Client: What surface of the target does this minibinder cover?

Consultant: It covers an exposed strand edge and the neighboring sheet face, with hydrophobic side chains flanked by charged ones. The target is a ribosomal protein/NADH dehydrogenase domain-containing protein from Fungi incertae sedis.

Client: Here is the target sequence: MNSVARTLREIRIHFSPSSPASQGLKSFVLNKYASIKSSNPSIPILIREADNVESRIIARFDKGIEKKIVVNNMAEEDVTKMFKVLVNDASEQKTIA

And here is the 63-residue starting binder: RIVELSGRELAGRSPSEIREIAERKLRAVGDRASVAAALRALDRELEEGPPFGPNQTLYFLVN

Modelled complex:
């Protein structure tokens, strides 16, 4: 069972279809989107293909909290791991020092 | 199910026009709650995302 934080409200994904840096994220989306959506039917998932964008996954939570990860040059397996961390941690406000 | 807004549909459109196109397509296949949720995600993308340009595509994953 892939749990998500109860406060998760939306997922947005950006990738560049022609970029090799986005291949892992693209594979993650293609192979996992149906499972993610069926497990989380109330959470909208918006995917944007655009030229010259970083490969990123953005999660928005209650109270305007938004977190994002950049997954350039990550294999699908690693993107999956990063995604699970992202969607299960709603309280992140930390700046890396 | 996947609702798609292609680059031809997005090209030269204002944010409000893109939202109108998306709402029309989403209402055709989704229930009211799913449509409202998808439009909130779109509003965030329109506010926070990179500028729209040629050869972009939006996909909404709906149940």
């Amino acid at each position: 069972m892939n749990s998500v934080a109860r406060t998760l409200r939306e997922i947005r994904i950006h990738f560049s279809p022609s970029s090799p840096a986005s291949q892992g994220l693209k594979s993650f989306v293609l192979n996992k989107y149906a499972s993610i959506k069926s497990s989380n039917p109330s959470i909208p998932i918006l995917i944007r293909e655009a030229d010259n964008v970083e490969s990123r996954i953005i999660a928005r939570f209650d109270k305007g909290i938004e977190k994002k990860i950049v997954v350039n040059n990550m294999a699908e397996e690693d993107v999956t791991k990063m995604f699970k961390v992202l969607v299960n941690d709603a309280s992140e406000q930390k700046t890396i020092a | 199910r996947i609702v798609e807004l292609s680059g031809r549909e997005l090209a030269g459109r204002s944010p409000s026009e893109i939202r109108e196109i998306a709402e029309r397509k989403l209402r055709a296949v989704g229930d009211r709650a799913s449509v409202a949720a998808a439009l909130r995600a779109l509003d965030r993308e329109l506010e926070e995302g990179p500028p729209f340009g040629p050869n972009q595509t939006l996909y909404f994953l709906v149940n």

How do they fit together?

Consultant: The binder's second strand pairs with target residues I45 to E49, while its second helix lies across target E10, R12 and L46. The connecting loop passes over target R48. All structures and effects here come from computation, not from experiment. Each variant is made from, and compared with, the best design so far, the incumbent.

Client: What does N63→S do at the binder's C-terminus?

Consultant: Predicted affinity is about the same, so the start remains the incumbent. Asparagine rests against target P41, whereas serine only grazes target K37, suggesting that the original contact contributes little.

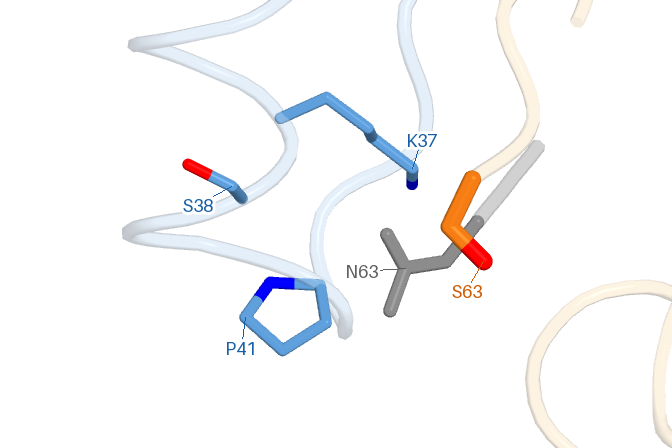
N63→S near target K37, S38 and P41, with the old side chain gray, the new one orange and target residues blue. Each close-up shows one of several predicted models, with close polar atoms joined by dashes; a bond that most other predictions lack is treated as absent in the text.

Client: And E45→Y + L61→M, in the second helix and second strand?

Consultant: The modelled interface deteriorates, and neither change is kept. Tyrosine hydrogen-bonds to target R48 but gives up glutamate's salt bridges to target R12 and R48 and its hydrogen bond to H14. Methionine keeps leucine's contacts and adds target A34. The lost charge pairing is a plausible cause, though neither change is tested alone.

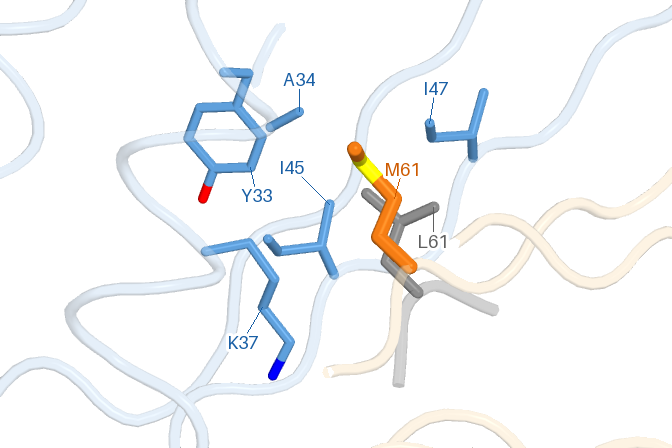
L61→M beside target Y33, A34, K37, I45 and I47.

Client: What about A41→F in the second helix?

Consultant: This variant is expected to be a weaker binder, so alanine stays. Alanine sits against target E10 and P44. The ring also reaches target I11, R12, I45 and L46, but binder E45 loses its hold on target H14. The extra bulk may disturb how the helix sits.

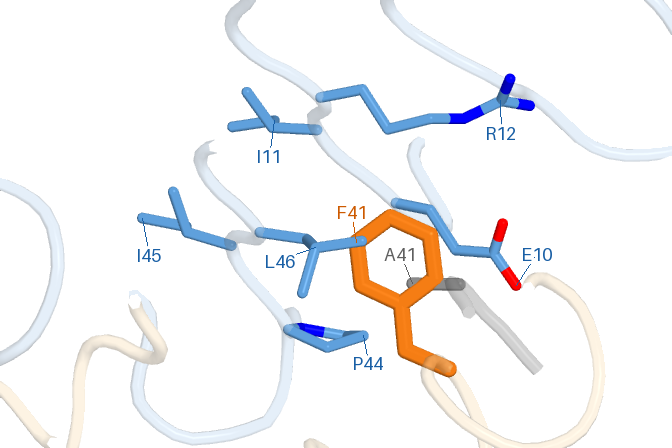
A41→F among target E10, I11, R12, P44, I45 and L46.

Client: How does P51→K + L61→M fare?

Consultant: The predicted effect is roughly neutral, and the incumbent stands. In the loop, lysine loses proline's backbone hydrogen bond to target R48, while methionine touches the same target residues as leucine. Tolerance of this pair adds to the suspicion that E45→Y drove the earlier decline.

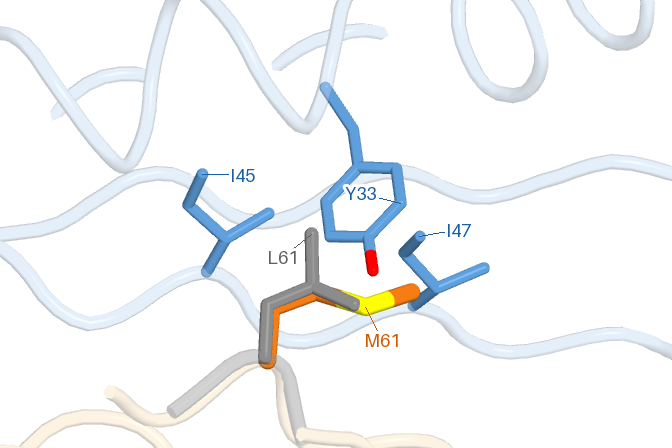
L61→M with target Y33, I45 and I47.

Client: What happens with L61→I?

Consultant: Predicted affinity rises, making this the incumbent. Isoleucine retains the backbone hydrogen bond to target I45 and the packing against Y33, I45 and I47, and also reaches target K37. Its branching close to the backbone suits strands, which may help alongside the added contact.

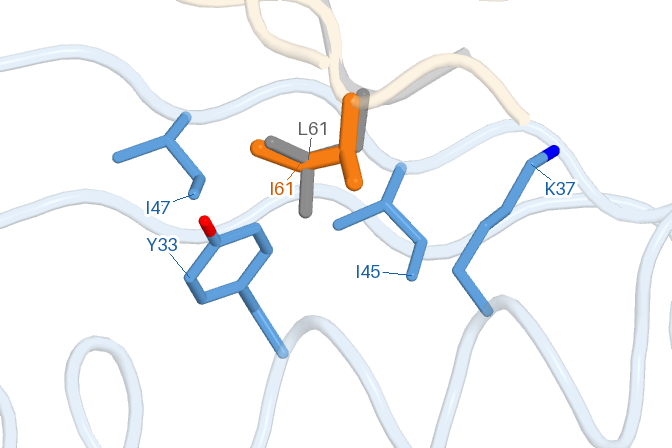
L61→I with target Y33, K37, I45 and I47.

Client: And Q56→D, in the loop before that strand?

Consultant: The modelled interaction gets stronger, and the change is carried forward. A hydrogen bond to target R48 becomes a salt bridge, while contact with target A50 persists. A negative charge probably complements that arginine better than a neutral amide does.

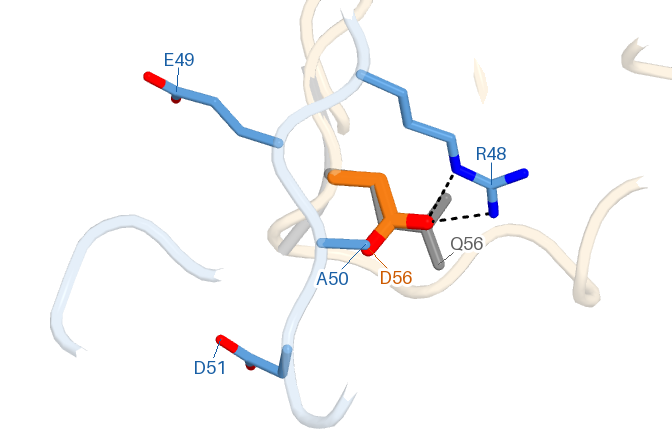
Q56→D near target R48, E49, A50 and D51.

Client: What comes of F60→Q in the second strand?

Consultant: The predicted effect is negative, so phenylalanine remains. Both side chains touch target L46, and binder L42 now does too. Polar glutamine is presumably a poorer cover for that leucine than an aromatic ring.

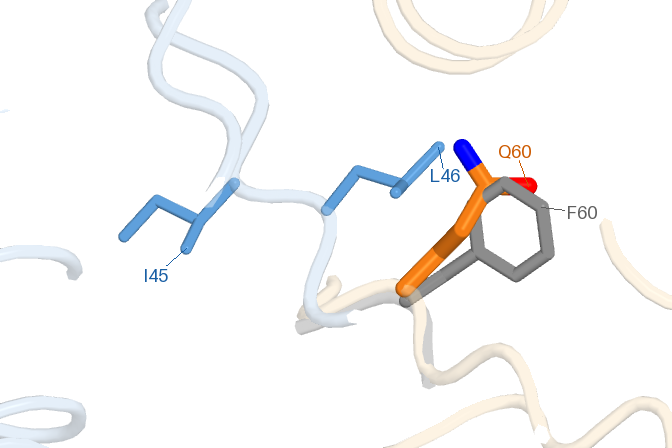
F60→Q beside target I45 and L46.

Client: How about T57→W + Y59→L along the same strand?

Consultant: Predicted affinity falls, and the pair is dropped. The backbone pairing survives, and tryptophan adds contact with target E49. Leucine still meets target I47 and E49 but lacks the hydroxyl that tyrosine uses to hydrogen-bond to E49. That loss may matter, although tryptophan could also be responsible.

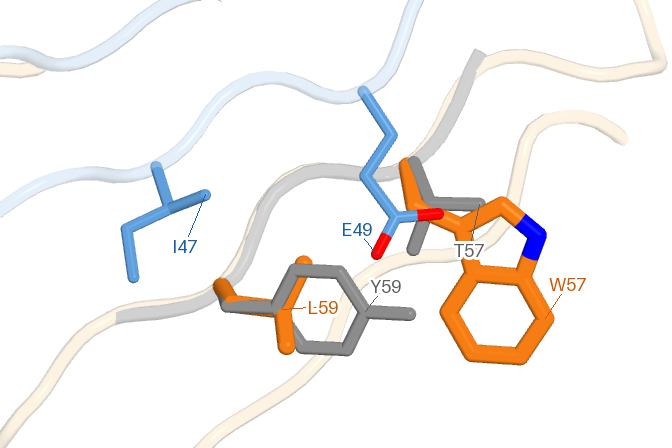
T57→W + Y59→L opposite target I47 and E49.

Client: What does R44→S do in the second helix?

Consultant: The modelled interaction holds about steady, and arginine stays. It lies against target E10, R12 and R60, close to the positive charge of R60. Serine hydrogen-bonds to E10 and still touches R12, so reduced packing may be offset by the new bond and less repulsion.

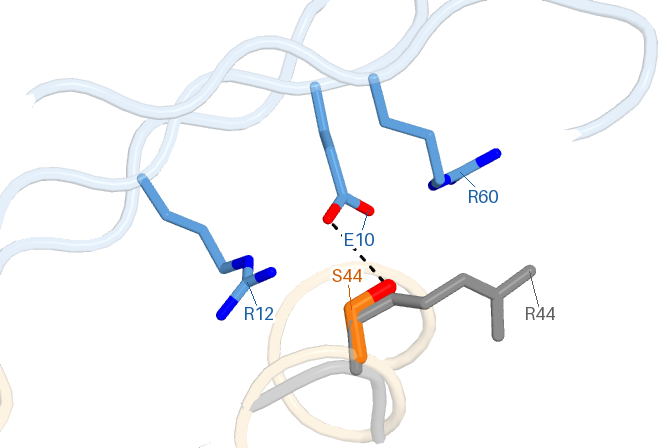
R44→S near target E10, R12 and R60.

Client: And N55→R in the loop?

Consultant: There is no clear shift in predicted affinity, so the incumbent is unchanged. A hydrogen bond with target D51 becomes a salt bridge. Charge pairs do not always pay, perhaps here because holding a long, flexible arginine in place has a cost.

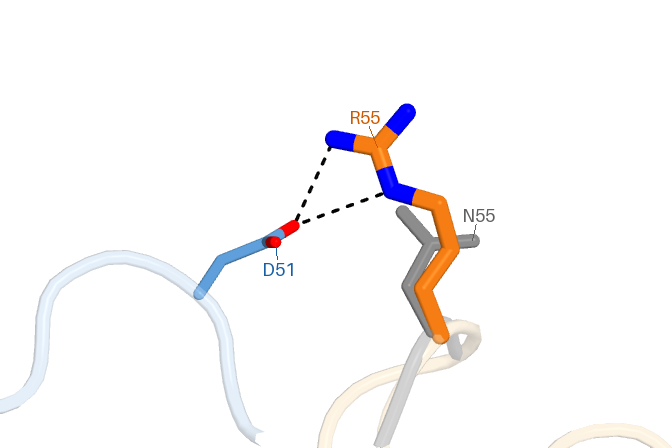
N55→R beside target D51.

Client: What is the effect of L58→W in the second strand?

Consultant: The modelled interaction gets weaker, and leucine is retained. Leucine contacts both L46 and R48 of the target, whereas tryptophan keeps only R48. Binder A41 also loses touch with L46, suggesting that the large ring fits poorly here.

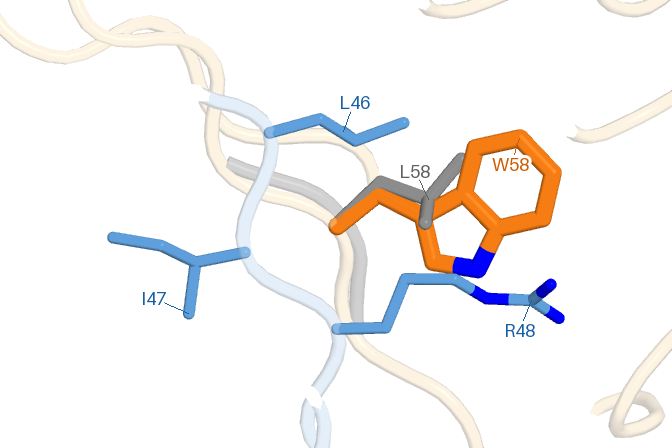
L58→W with target L46, I47 and R48.

Client: How does S34→E + T57→R turn out?

Consultant: The modelled interface improves, and both changes join the incumbent. In the second helix, glutamate brushes target K37, where serine has no lasting contact. On the strand, arginine keeps the backbone bond to target E49 and now packs against it. Binder N63 also gains a hydrogen bond to the backbone of target P41. Both new charges complement their neighbors, but neither forms a salt bridge, and the credit cannot be divided.

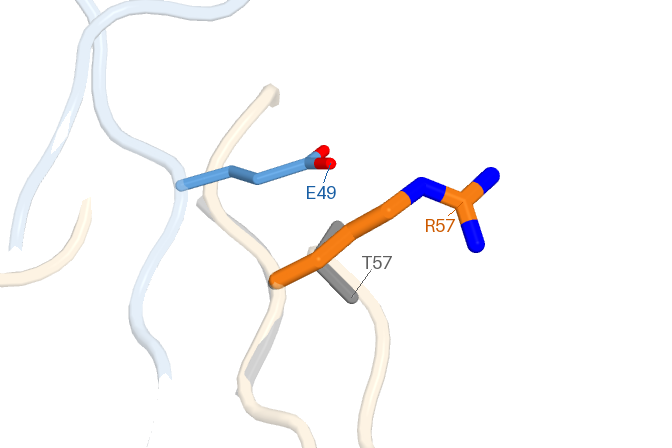
T57→R opposite target E49.

Client: What about A41→H + D56→N?

Consultant: Predicted affinity falls sharply, so both are discarded. Histidine adds contacts with target I11 and I45, including a hydrogen bond to the I11 backbone, while binder A37 loses target P44. Asparagine reduces the salt bridge with target R48 to a hydrogen bond. Crowding and lost charge may both contribute, in line with the earlier single changes at these positions.

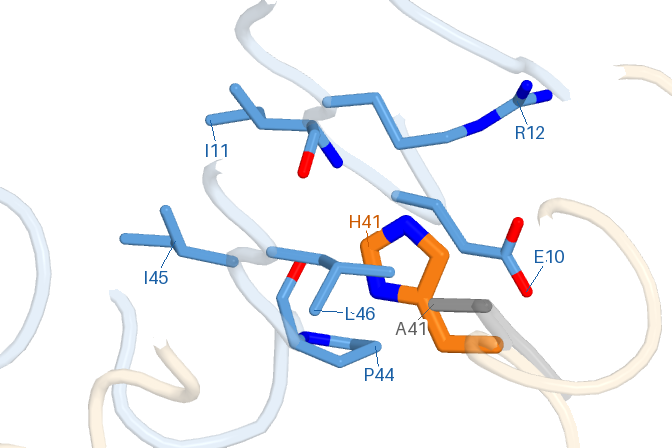
A41→H among target E10, I11, R12, P44, I45 and L46.

Client: And R57→T + F60→E?

Consultant: This is expected to be a much weaker binder, and the incumbent stands. Threonine keeps only the backbone bond to target E49, and binder N63 loses its hydrogen bond to target P41. Glutamate puts a charge against hydrophobic target L46. That looks costly given the glutamine result, but the reversion may share the blame.

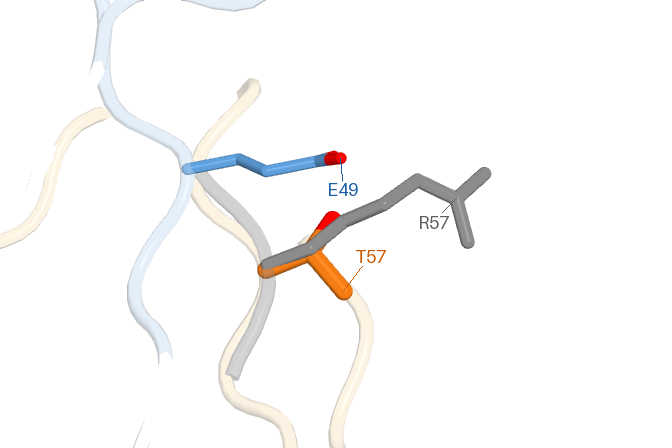
R57→T opposite target E49.

Client: What follows from R1→G + A38→N?

Consultant: The predicted effect is positive, and both are adopted. At the binder's N-terminus, neither arginine nor glycine holds any contact with the target. In the second helix, alanine skims target P44, and asparagine skims P44 and I45. These contacts do not explain the gain.

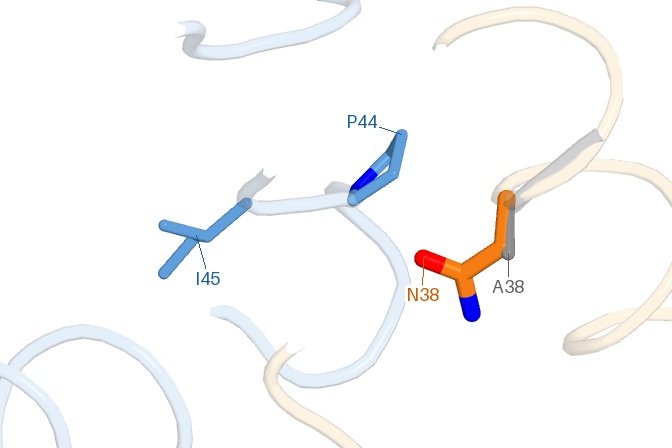
A38→N near target P44 and I45.

Client: How about E34→Q + Y59→D?

Consultant: The modelled interface deteriorates, so neither is kept. Glutamine loses the faint contact with target K37, and binder N63 again loses its bond to target P41. Aspartate preserves backbone pairing with target I47 but replaces tyrosine's packing and hydrogen bond to target E49 with a nearby like charge. Repulsion is a likely contributor, though it is not isolated.

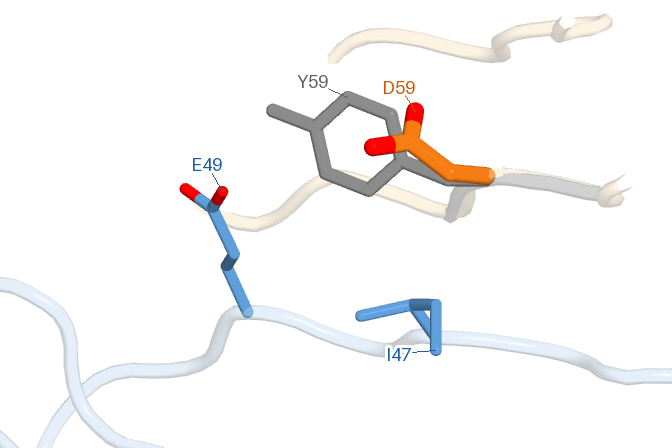
Y59→D opposite target I47 and E49.

Client: Which design is best overall?

Consultant: The one carrying R1→G + S34→E + A38→N + Q56→D + T57→R + L61→I. It is expected to be a much stronger binder than the start, and its interface is predicted with confidence. Its sequence is: GIVELSGRELAGRSPSEIREIAERKLRAVGDRAEVAANLRALDRELEEGPPFGPNDRLYFIVN

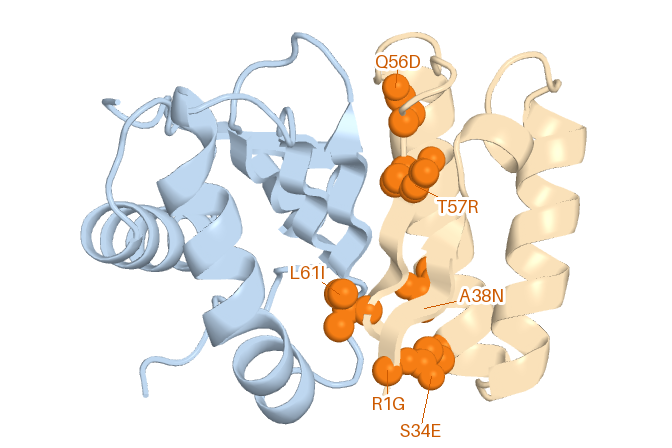
The whole final complex, with the target pale blue, the binder pale orange and side chains that differ from the start as orange spheres.

Client: So what does this target want from a binder?

Consultant: The predictions favor a strand paired along target I45 to E49, with well-fitted hydrophobic side chains. Binder L58 and F60 cover target L46, binder Y59 lies on target I47 and hydrogen-bonds to E49, and binder I61 nestles toward target Y33 and K37.

They also favor acids at binder positions 45 and 56 to meet target R12 and R48, with the cleanest evidence at 56, and a small residue at binder position 41. Binder E34 with R57, and G1 with N38, are supported only as pairs, while positions 44, 55 and 63 tolerate the alternatives tried.

They disfavor bulky rings at binder positions 41 and 58 and polar or charged residues at 60. Less certainly, they argue against giving up binder E45 or Y59, or placing an acid beside target E49.